Mutating a nanobody against a bacterial PepSY domain-containing protein

An aspartate sits in a short loop between strands of the target, a bacterial PepSY domain-containing protein, and offers a negative charge beside a stretch of exposed backbone. A helix and a hydrophobic loop complete the site our nanobody faces. Every structure and binding outcome here is a computed prediction, with nothing measured in the laboratory.

Target sequence: MKITTSIFIGFMLFASQAVALSKSDVRKIIKEAYPGARISEVEKETYKGEKIYEVDFRHDGNRLEAIIGLDGSIIKVDIDD

Starting nanobody: QVQLQESGGGSVQAGGSLRLSCVASGSSRPLLVMDWYRQAPGKQRELVAGILSFGLTNYGDFVKGRFTISRDNAKNTVYLQMDSLKPEDTAVYYCAAAGPVRSPGSYDYWGHGTQVTVSS

The predicted pose of the binder on its target:
Amino acid sequence: MKITTSIFIGFMLFASQAVALSKSDVRKIIKEAYPGARISEVEKETYKGEKIYEVDFRHDGNRLEAIIGLDGSIIKVDIDD
Amino acid sequence: QVQLQESGGGSVQAGGSLRLSCVASGSSRPLLVMDWYRQAPGKQRELVAGILSFGLTNYGDFVKGRFTISRDNAKNTVYLQMDSLKPEDTAVYYCAAAGPVRSPGSYDYWGHGTQVTVSS
Repeated sequence: MKITTSIFIGFMLFASQAVALSKSDVRKIIKEAYPGARISEVEKETYKGEKIYEVDFRHDGNRLEAIIGLDGSIIKVDIDD
Repeated sequence: QVQLQESGGGSVQAGGSLRLSCVASGSSRPLLVMDWYRQAPGKQRELVAGILSFGLTNYGDFVKGRFTISRDNAKNTVYLQMDSLKPEDTAVYYCAAAGPVRSPGSYDYWGHGTQVTVSS
């Protein structure tokens, strides 16, 4: 259960009793957004008070880190060097 | 450019059923997210159901098993089967779609909506 009710989108994505987003689902999302990605780690974490997935992967010669919300949104992607 | 067009709305008596469809045109690939929202007059828009391109689904709490979302990726179409309809389900139903990179709860595209009216 989540997070601020004032972020109904977040809570409905989070609060529709949480999309049961698995690590396998998260890998599918990353590979859809970044074809050819080589995923090294998927961890469930807390980001700004909300549960999310953190994904470490390589794509096009870069080491990248993505934050994925429980609704499957890729919220942020950083170069992770 | 992607456009979403809803269909299947109409009037039905309480206890009845309707099936909504939403076709996405202008995209050569299935969109990651295709969701249904609804909005009744004077109320905030609320999530009815969502489905990801690989089939994972979620539902608003008020649905309580009465609605079923599905999609046909070959047709870029999402469906909402609505059973056991109640007058409280009366609203405009909107299709919303997005790719993977987005803010939580945001959508890249919205349809124009289809009216569902449930009378007692």

Residues are numbered sequentially along each chain, without an antibody numbering scheme. At the start, the binder's CDR1 and CDR2 meet the target's helix at D25, K28, I29 and E32, and CDR2 also reaches the loop at V19 and L21. CDR3 runs along the target's strand at S73 to I75 and reaches the aspartate, D71. All mutations are in the binder, and each variant is built on the best design so far.

1. R102V and S106K, both in CDR3, bring a predicted decline in affinity from the starting design. R102 forms a salt bridge with the target's D71, hydrogen bonds to its backbone and packs on S73, while S106 has no steady partner. Valine lacks arginine's reach and charge, a possible cause, but the variant has no reliable pose to inspect.

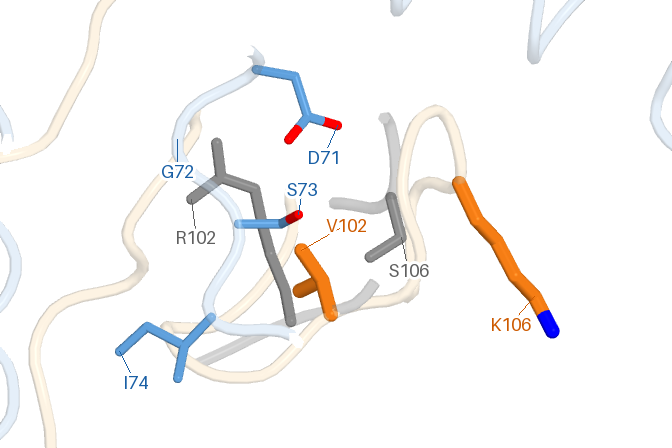
R102V and S106K near the target's D71, G72, S73 and I74, with old side chains in gray, new ones in orange and target residues in blue. Throughout, dashed lines are the polar contacts of just the one model drawn; the description keeps to bonds found in a majority of the models.

2. S53D with P104S may render the binder less potent than the starting design, according to the prediction. S53 in CDR2 hydrogen bonds to the target's E32, and P104 in CDR3 rests on its I75. The new pose is uncertain, but aspartate could repel the glutamate, and serine offers isoleucine little hydrophobic surface.

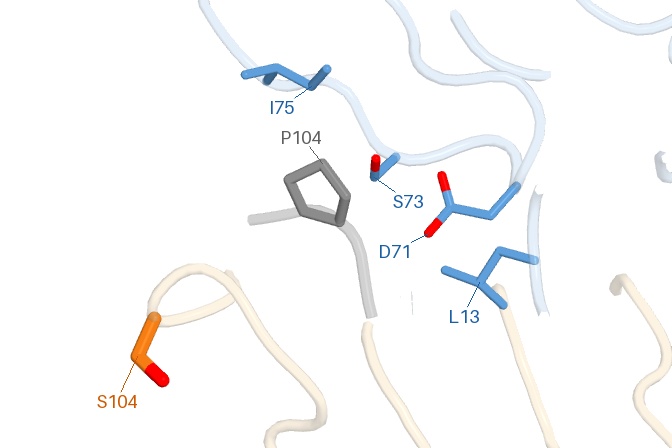
P104S, laid onto the earlier pose, near the target's L13, D71, S73 and I75.

3. The L52F and P104Y variant is predicted to associate far more readily than the starting design. In CDR2, L52 only grazes the target's L21 and D71, whereas F52 packs on D71 and G72. Y104 keeps proline's contact with the target's I75 and adds G69 and D71, and the pose shifts. The broad rings plausibly cover this loop better than the smaller side chains do. Both mutations carry forward.

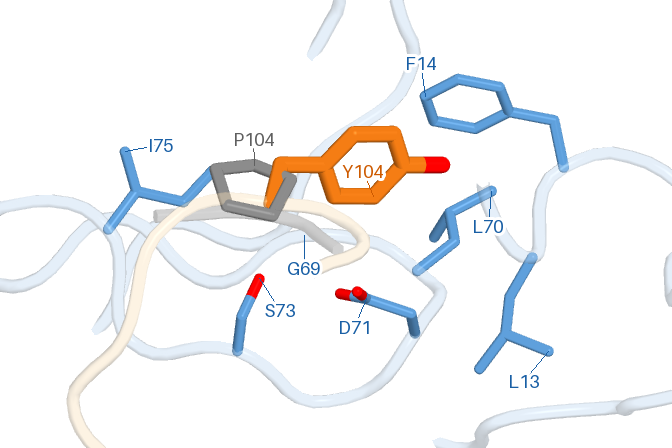
P104Y near the target's G69, L70, D71, S73 and I75.

4. Relative to the best design so far, L56V with G105K seems, in the model, to strongly disfavor complex formation. L56 in CDR2 packs on the target's L21, and the backbone of G105 in CDR3 hydrogen bonds to its D71. Valine may be too short, or lysine may constrain the loop; without a dependable pose, both remain guesses.

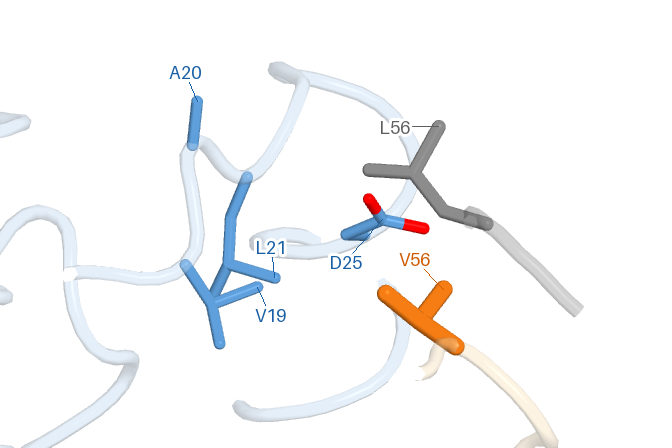
L56V near the target's V19, A20, L21 and D25.

5. Let's talk about P30I and S103P. Together they are predicted to help binding. In CDR1, I30 packs on the target's E32, which proline scarcely reaches, and F52 gains contact with the target's V19. P103 only brushes the target's S73, as serine does, though it might stiffen CDR3. Both mutations join the best design so far.

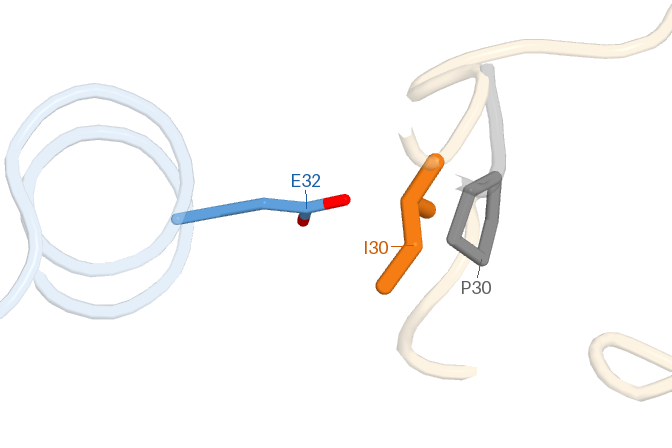
P30I beside the target's E32.

6. For L32V with F54L, predicted affinity falls far below that of the best design so far. L32 in CDR1 packs on the target's I29, and F54 in CDR2 lies across D25, K28 and I29 of the same helix. Both replacements are smaller and may leave the helix poorly covered, although the model settles on no clear pose.

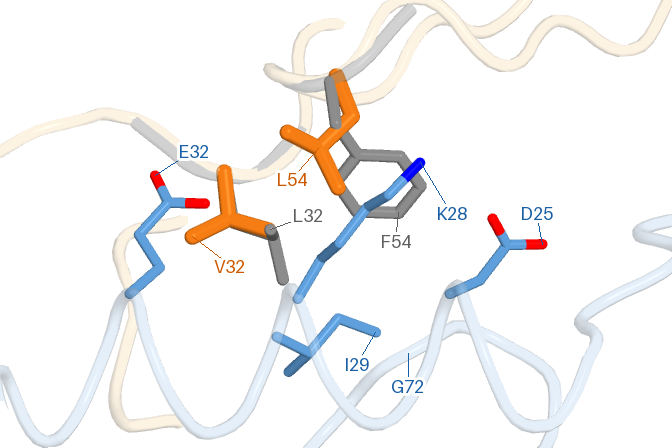
F54L and L32V, laid onto the earlier pose, near the target's D25, K28, I29 and E32.

7. L56F with R102G is expected to make the binder much less potent than the best design so far. L56 by now only skims the target's V19 to L21 and D25, while R102 still engages D71, S73 and I74. No trustworthy pose emerges. As in variant 1, losing arginine's side chain is a suspect, but the added ring could also fit badly.

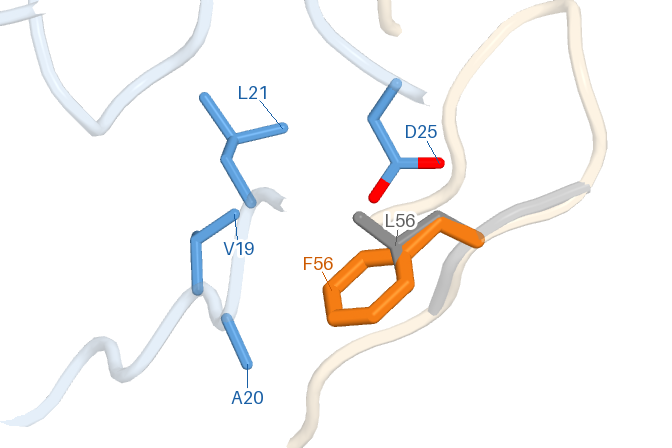
L56F, laid onto the earlier pose, near the target's V19, A20, L21 and D25.

8. With I30P and Y104P, the binder is modelled to associate less readily than the best design so far. Both restore starting prolines. P30 hardly reaches the target's E32, and P104 packs on its F14 and I75 but gives up G69 and D71. The target's D71 also loses F52's packing and R102's salt bridge, suggesting that tyrosine helps seat its neighbors.

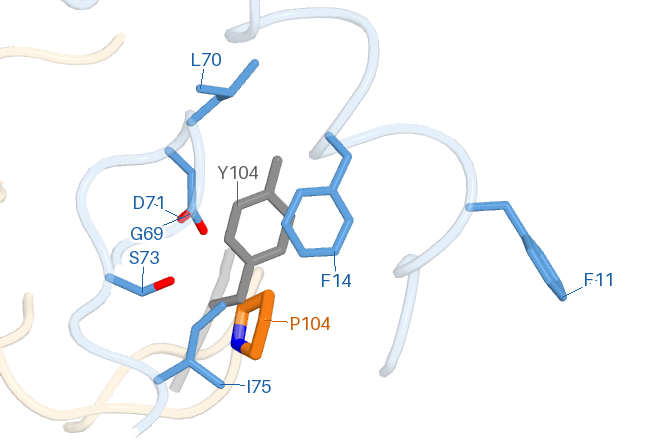
Y104P near the target's F14, G69, D71 and I75.

9. Against the best design so far, V101A with G105D is predicted to disfavor the complex heavily. V101 in CDR3 packs on the target's I74, and G105 bonds to its D71 through the backbone. The pose is unresolved, but alanine would shrink a hydrophobic contact, and aspartate would bring like charges close together.

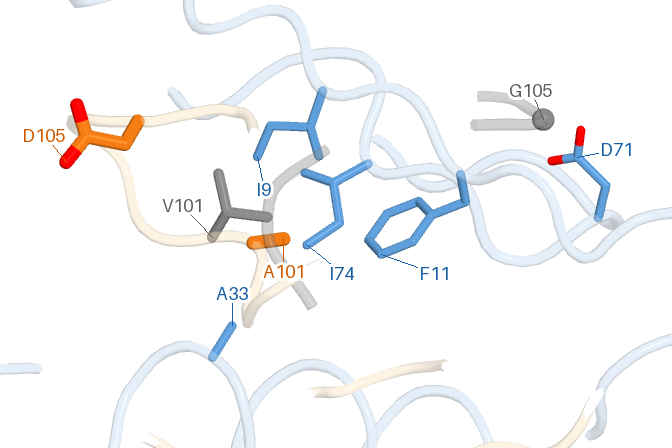
V101A and G105D near the target's A33, D71 and I74.

10. Consider V101A and P103I, which are predicted to hurt binding badly. V101 again gives up side-chain bulk at the target's I74, while P103 has only a glancing contact with S73 to lose. There is no credible pose. Two large declines involving V101A suggest that valine matters, though neither tests it alone.

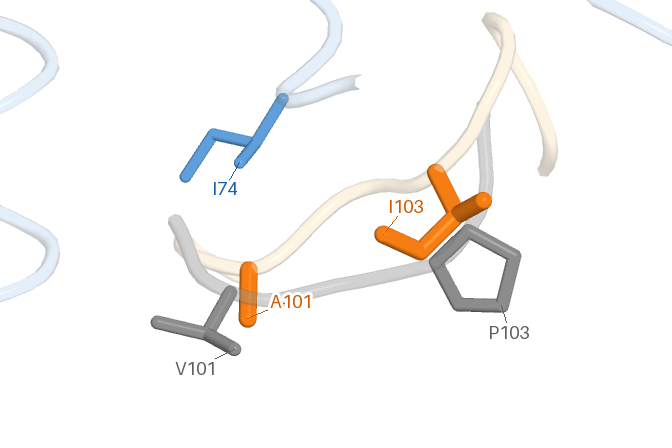
V101A and P103I near the target's I74.

11. L32F and Y104W bring a steep drop in computed affinity from the best design so far. F32 keeps the target's I29 and adds E32. W104 keeps the target's G69 and I75 but trades D71 for E50, I52 and L70. As the pose shifts, F52 leaves the target's V19 and D71 for I29, F54 moves from D25 to E32, and L56 settles on D25. The larger rings seem to displace the binder, so new contacts need not mean a better fit.

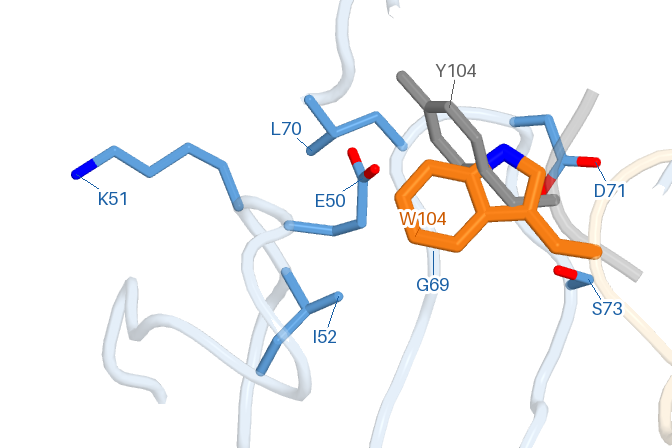
Y104W near the target's E50, I52, G69, L70 and D71.

12. F54Y with L56H may, by prediction, leave the binder far less potent than the best design so far. F54 covers the target's D25, K28 and I29, and L56 lies loosely near V19 to L21. Tyrosine's hydroxyl could be costly to bury, and histidine may fit poorly, but the variant has no settled pose to confirm either idea.

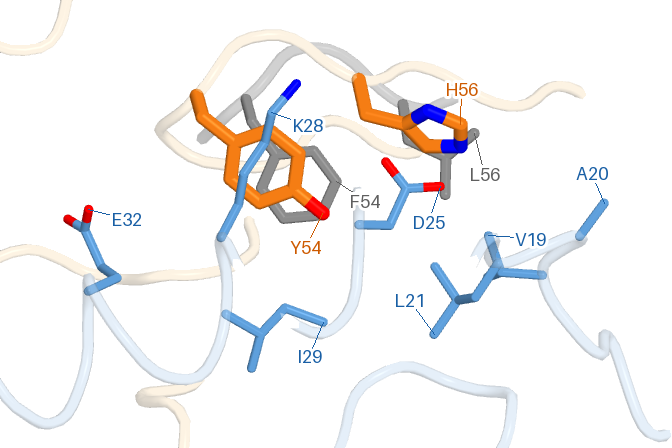
F54Y and L56H near the target's L21, D25, K28 and I29.

13. The S53G and P100V variant is expected to associate much less readily than the best design so far. S53 hydrogen bonds to the target's E32, while P100 in CDR3 packs on its A33 and I74 and pairs with the I74 backbone. Glycine removes the hydroxyl, and valine loses proline's rigidity. Either could loosen the interface, for which no firm pose is found.

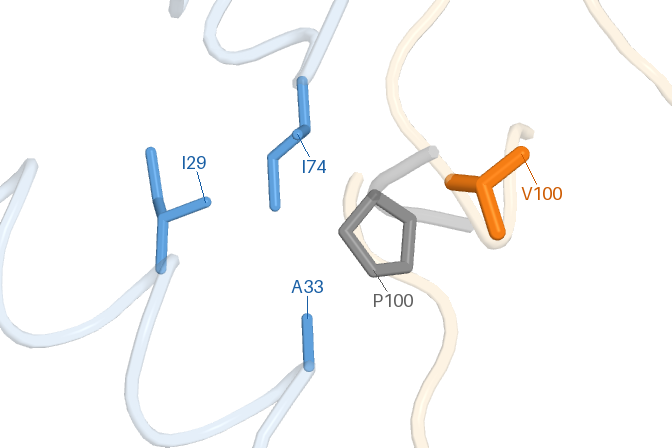
P100V, laid onto the earlier pose, near the target's I29, A33 and I74.

14. Compared with the best design so far, F54W with G105K appears to disfavor the modelled complex. W54 retains the packing on the target's D25, K28 and I29 and adds a hydrogen bond to D25. K105 keeps the backbone bond to the target's D71. These contacts do not explain the decline.

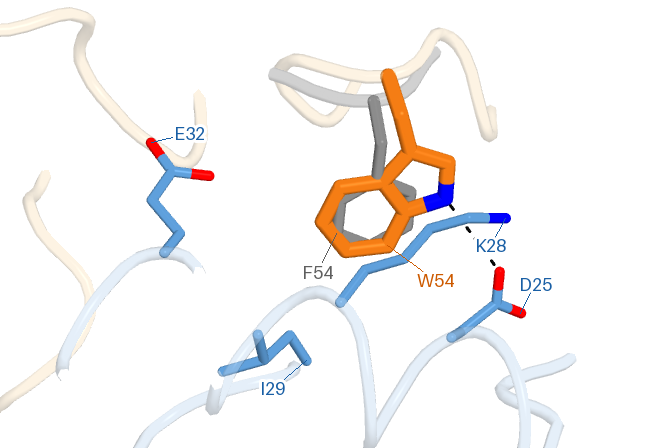
F54W near the target's D25, K28, I29 and E32.

15. Take Y104W and G105Q, which are predicted to weaken binding greatly. W104 again leaves the target's D71 and reaches E50 and I52, while holding G69 and I75. Q105 keeps its backbone bond, but the pose shifts and R102 loses its salt bridge with the target's D71. Together with variant 11, this suggests tryptophan is too bulky here.

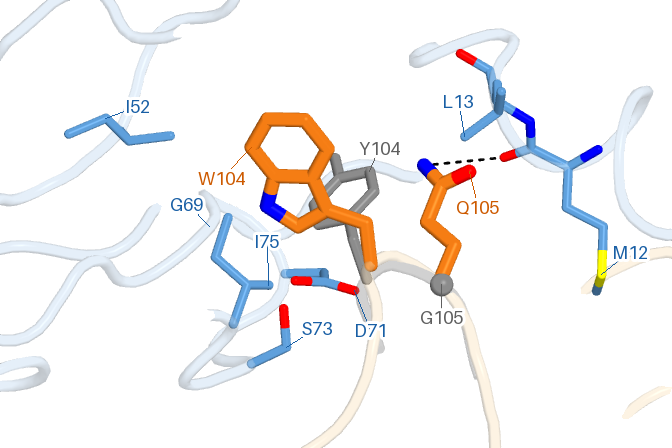
Y104W and G105Q near the target's I52, G69, D71 and I75.

16. Y104P with S106E lowers predicted affinity from the best design so far. P104 retains only the target's I75, E106 loses serine's faint touch on D71, and R102's salt bridge disappears. As in variant 8, proline probably covers too little of the loop, and glutamate may also be unwelcome near the target's aspartate.

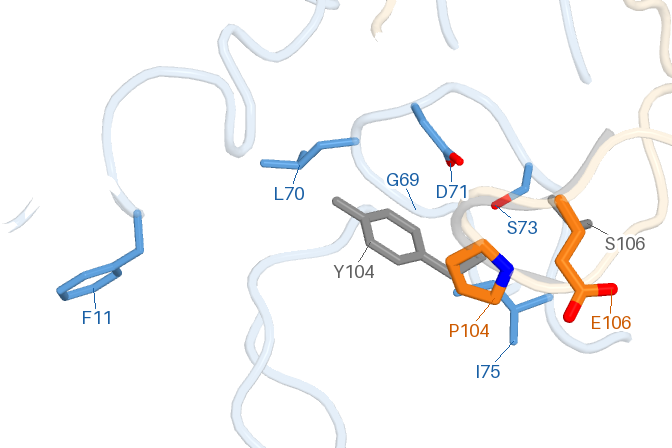
Y104P and S106E near the target's G69, D71 and I75.

17. F54Y with S106G is predicted to render the binder far less potent than the best design so far. F54 packs on the target's helix, whereas S106 merely grazes its D71. The pose is again undetermined. The tyrosine shared with variant 12 is the likelier cause, although glycine could make CDR3 too flexible.

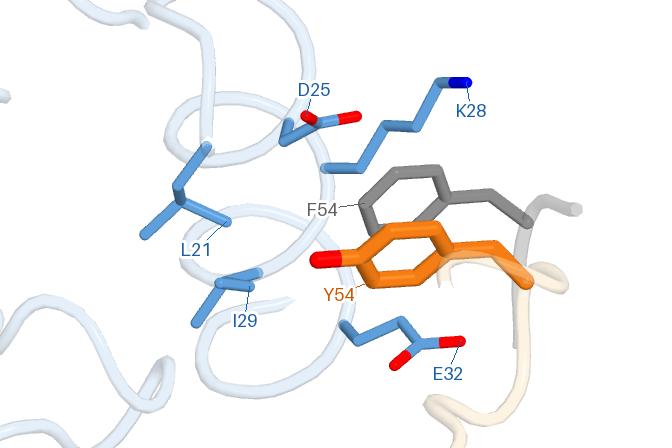
F54Y near the target's D25, K28, I29 and E32.

18. The L32M and L56K variant is modelled to associate more readily than the best design so far. Flexible M32 keeps the target's I29 and adds E32. Where leucine has only light contacts, K56 packs on the target's L21 and D25, hydrogen bonds to the A20 backbone and forms a salt bridge with D25. Its long stem and charged tip appear to suit this mixed surface. The gain comes even though the target's D71 loses F52's packing and R102's salt bridge. Both mutations are kept.

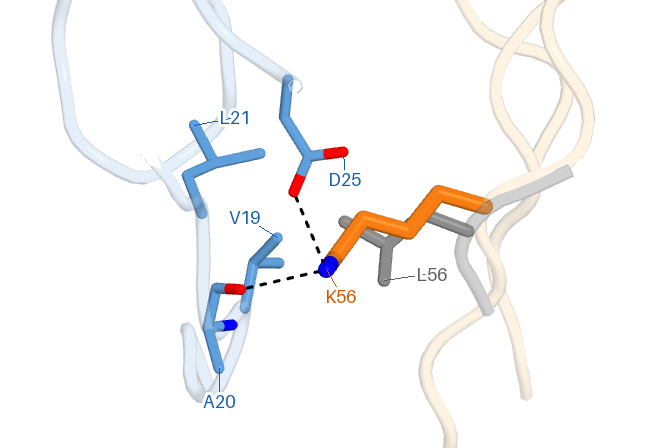
L56K near the target's V19, A20, L21 and D25.

Variant 18 is the best design overall, with a confidently modelled interface and far better predicted binding than the start. It carries P30I, L32M, L52F, L56K, S103P and P104Y. These arrive in pairs, so their individual contributions are unknown.

Final nanobody: QVQLQESGGGSVQAGGSLRLSCVASGSSRILMVMDWYRQAPGKQRELVAGIFSFGKTNYGDFVKGRFTISRDNAKNTVYLQMDSLKPEDTAVYYCAAAGPVRPYGSYDYWGHGTQVTVSS

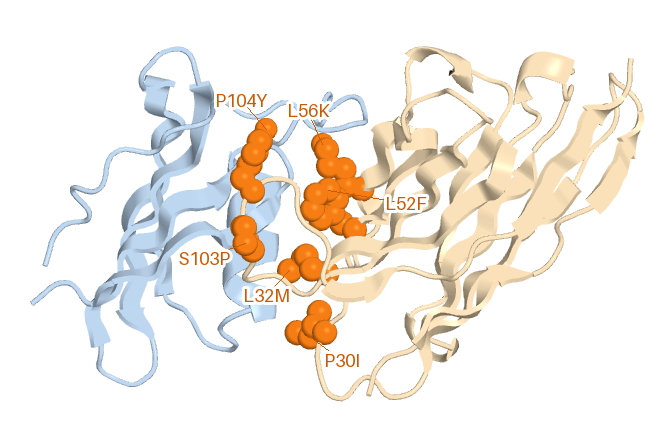
The final complex, with the target in pale blue, the binder in pale orange and side chains that differ from the start as orange spheres.

Along the target's helix, the predictions favor hydrophobic cover from the binder's I30, M32 and F54, with the small hydroxyl of S53 meeting the target's E32. Where that helix joins the preceding loop, they favor a long, positive side chain, K56, reaching the target's A20 and D25. The binder's F52 packs on the target's V19, L21 and G72, supported by N58 on V19 and framework Y37 on A15.

Along the target's strand, the predictions favor the binder's P100 and R102 pairing with the I74 backbone, and V101 packing on that side chain. Around the target's D71, they favor tyrosine at binder position 104, glycine at 105 and arginine at 102, whose hydrogen bond to the D71 backbone persists although its salt bridge proves dispensable.

With the caution that no mutation is tested alone, the predictions argue against shrinking binder positions 101 or 102, replacing F54, putting tryptophan or proline at 104, and placing acidic side chains near the target's E32 or D71.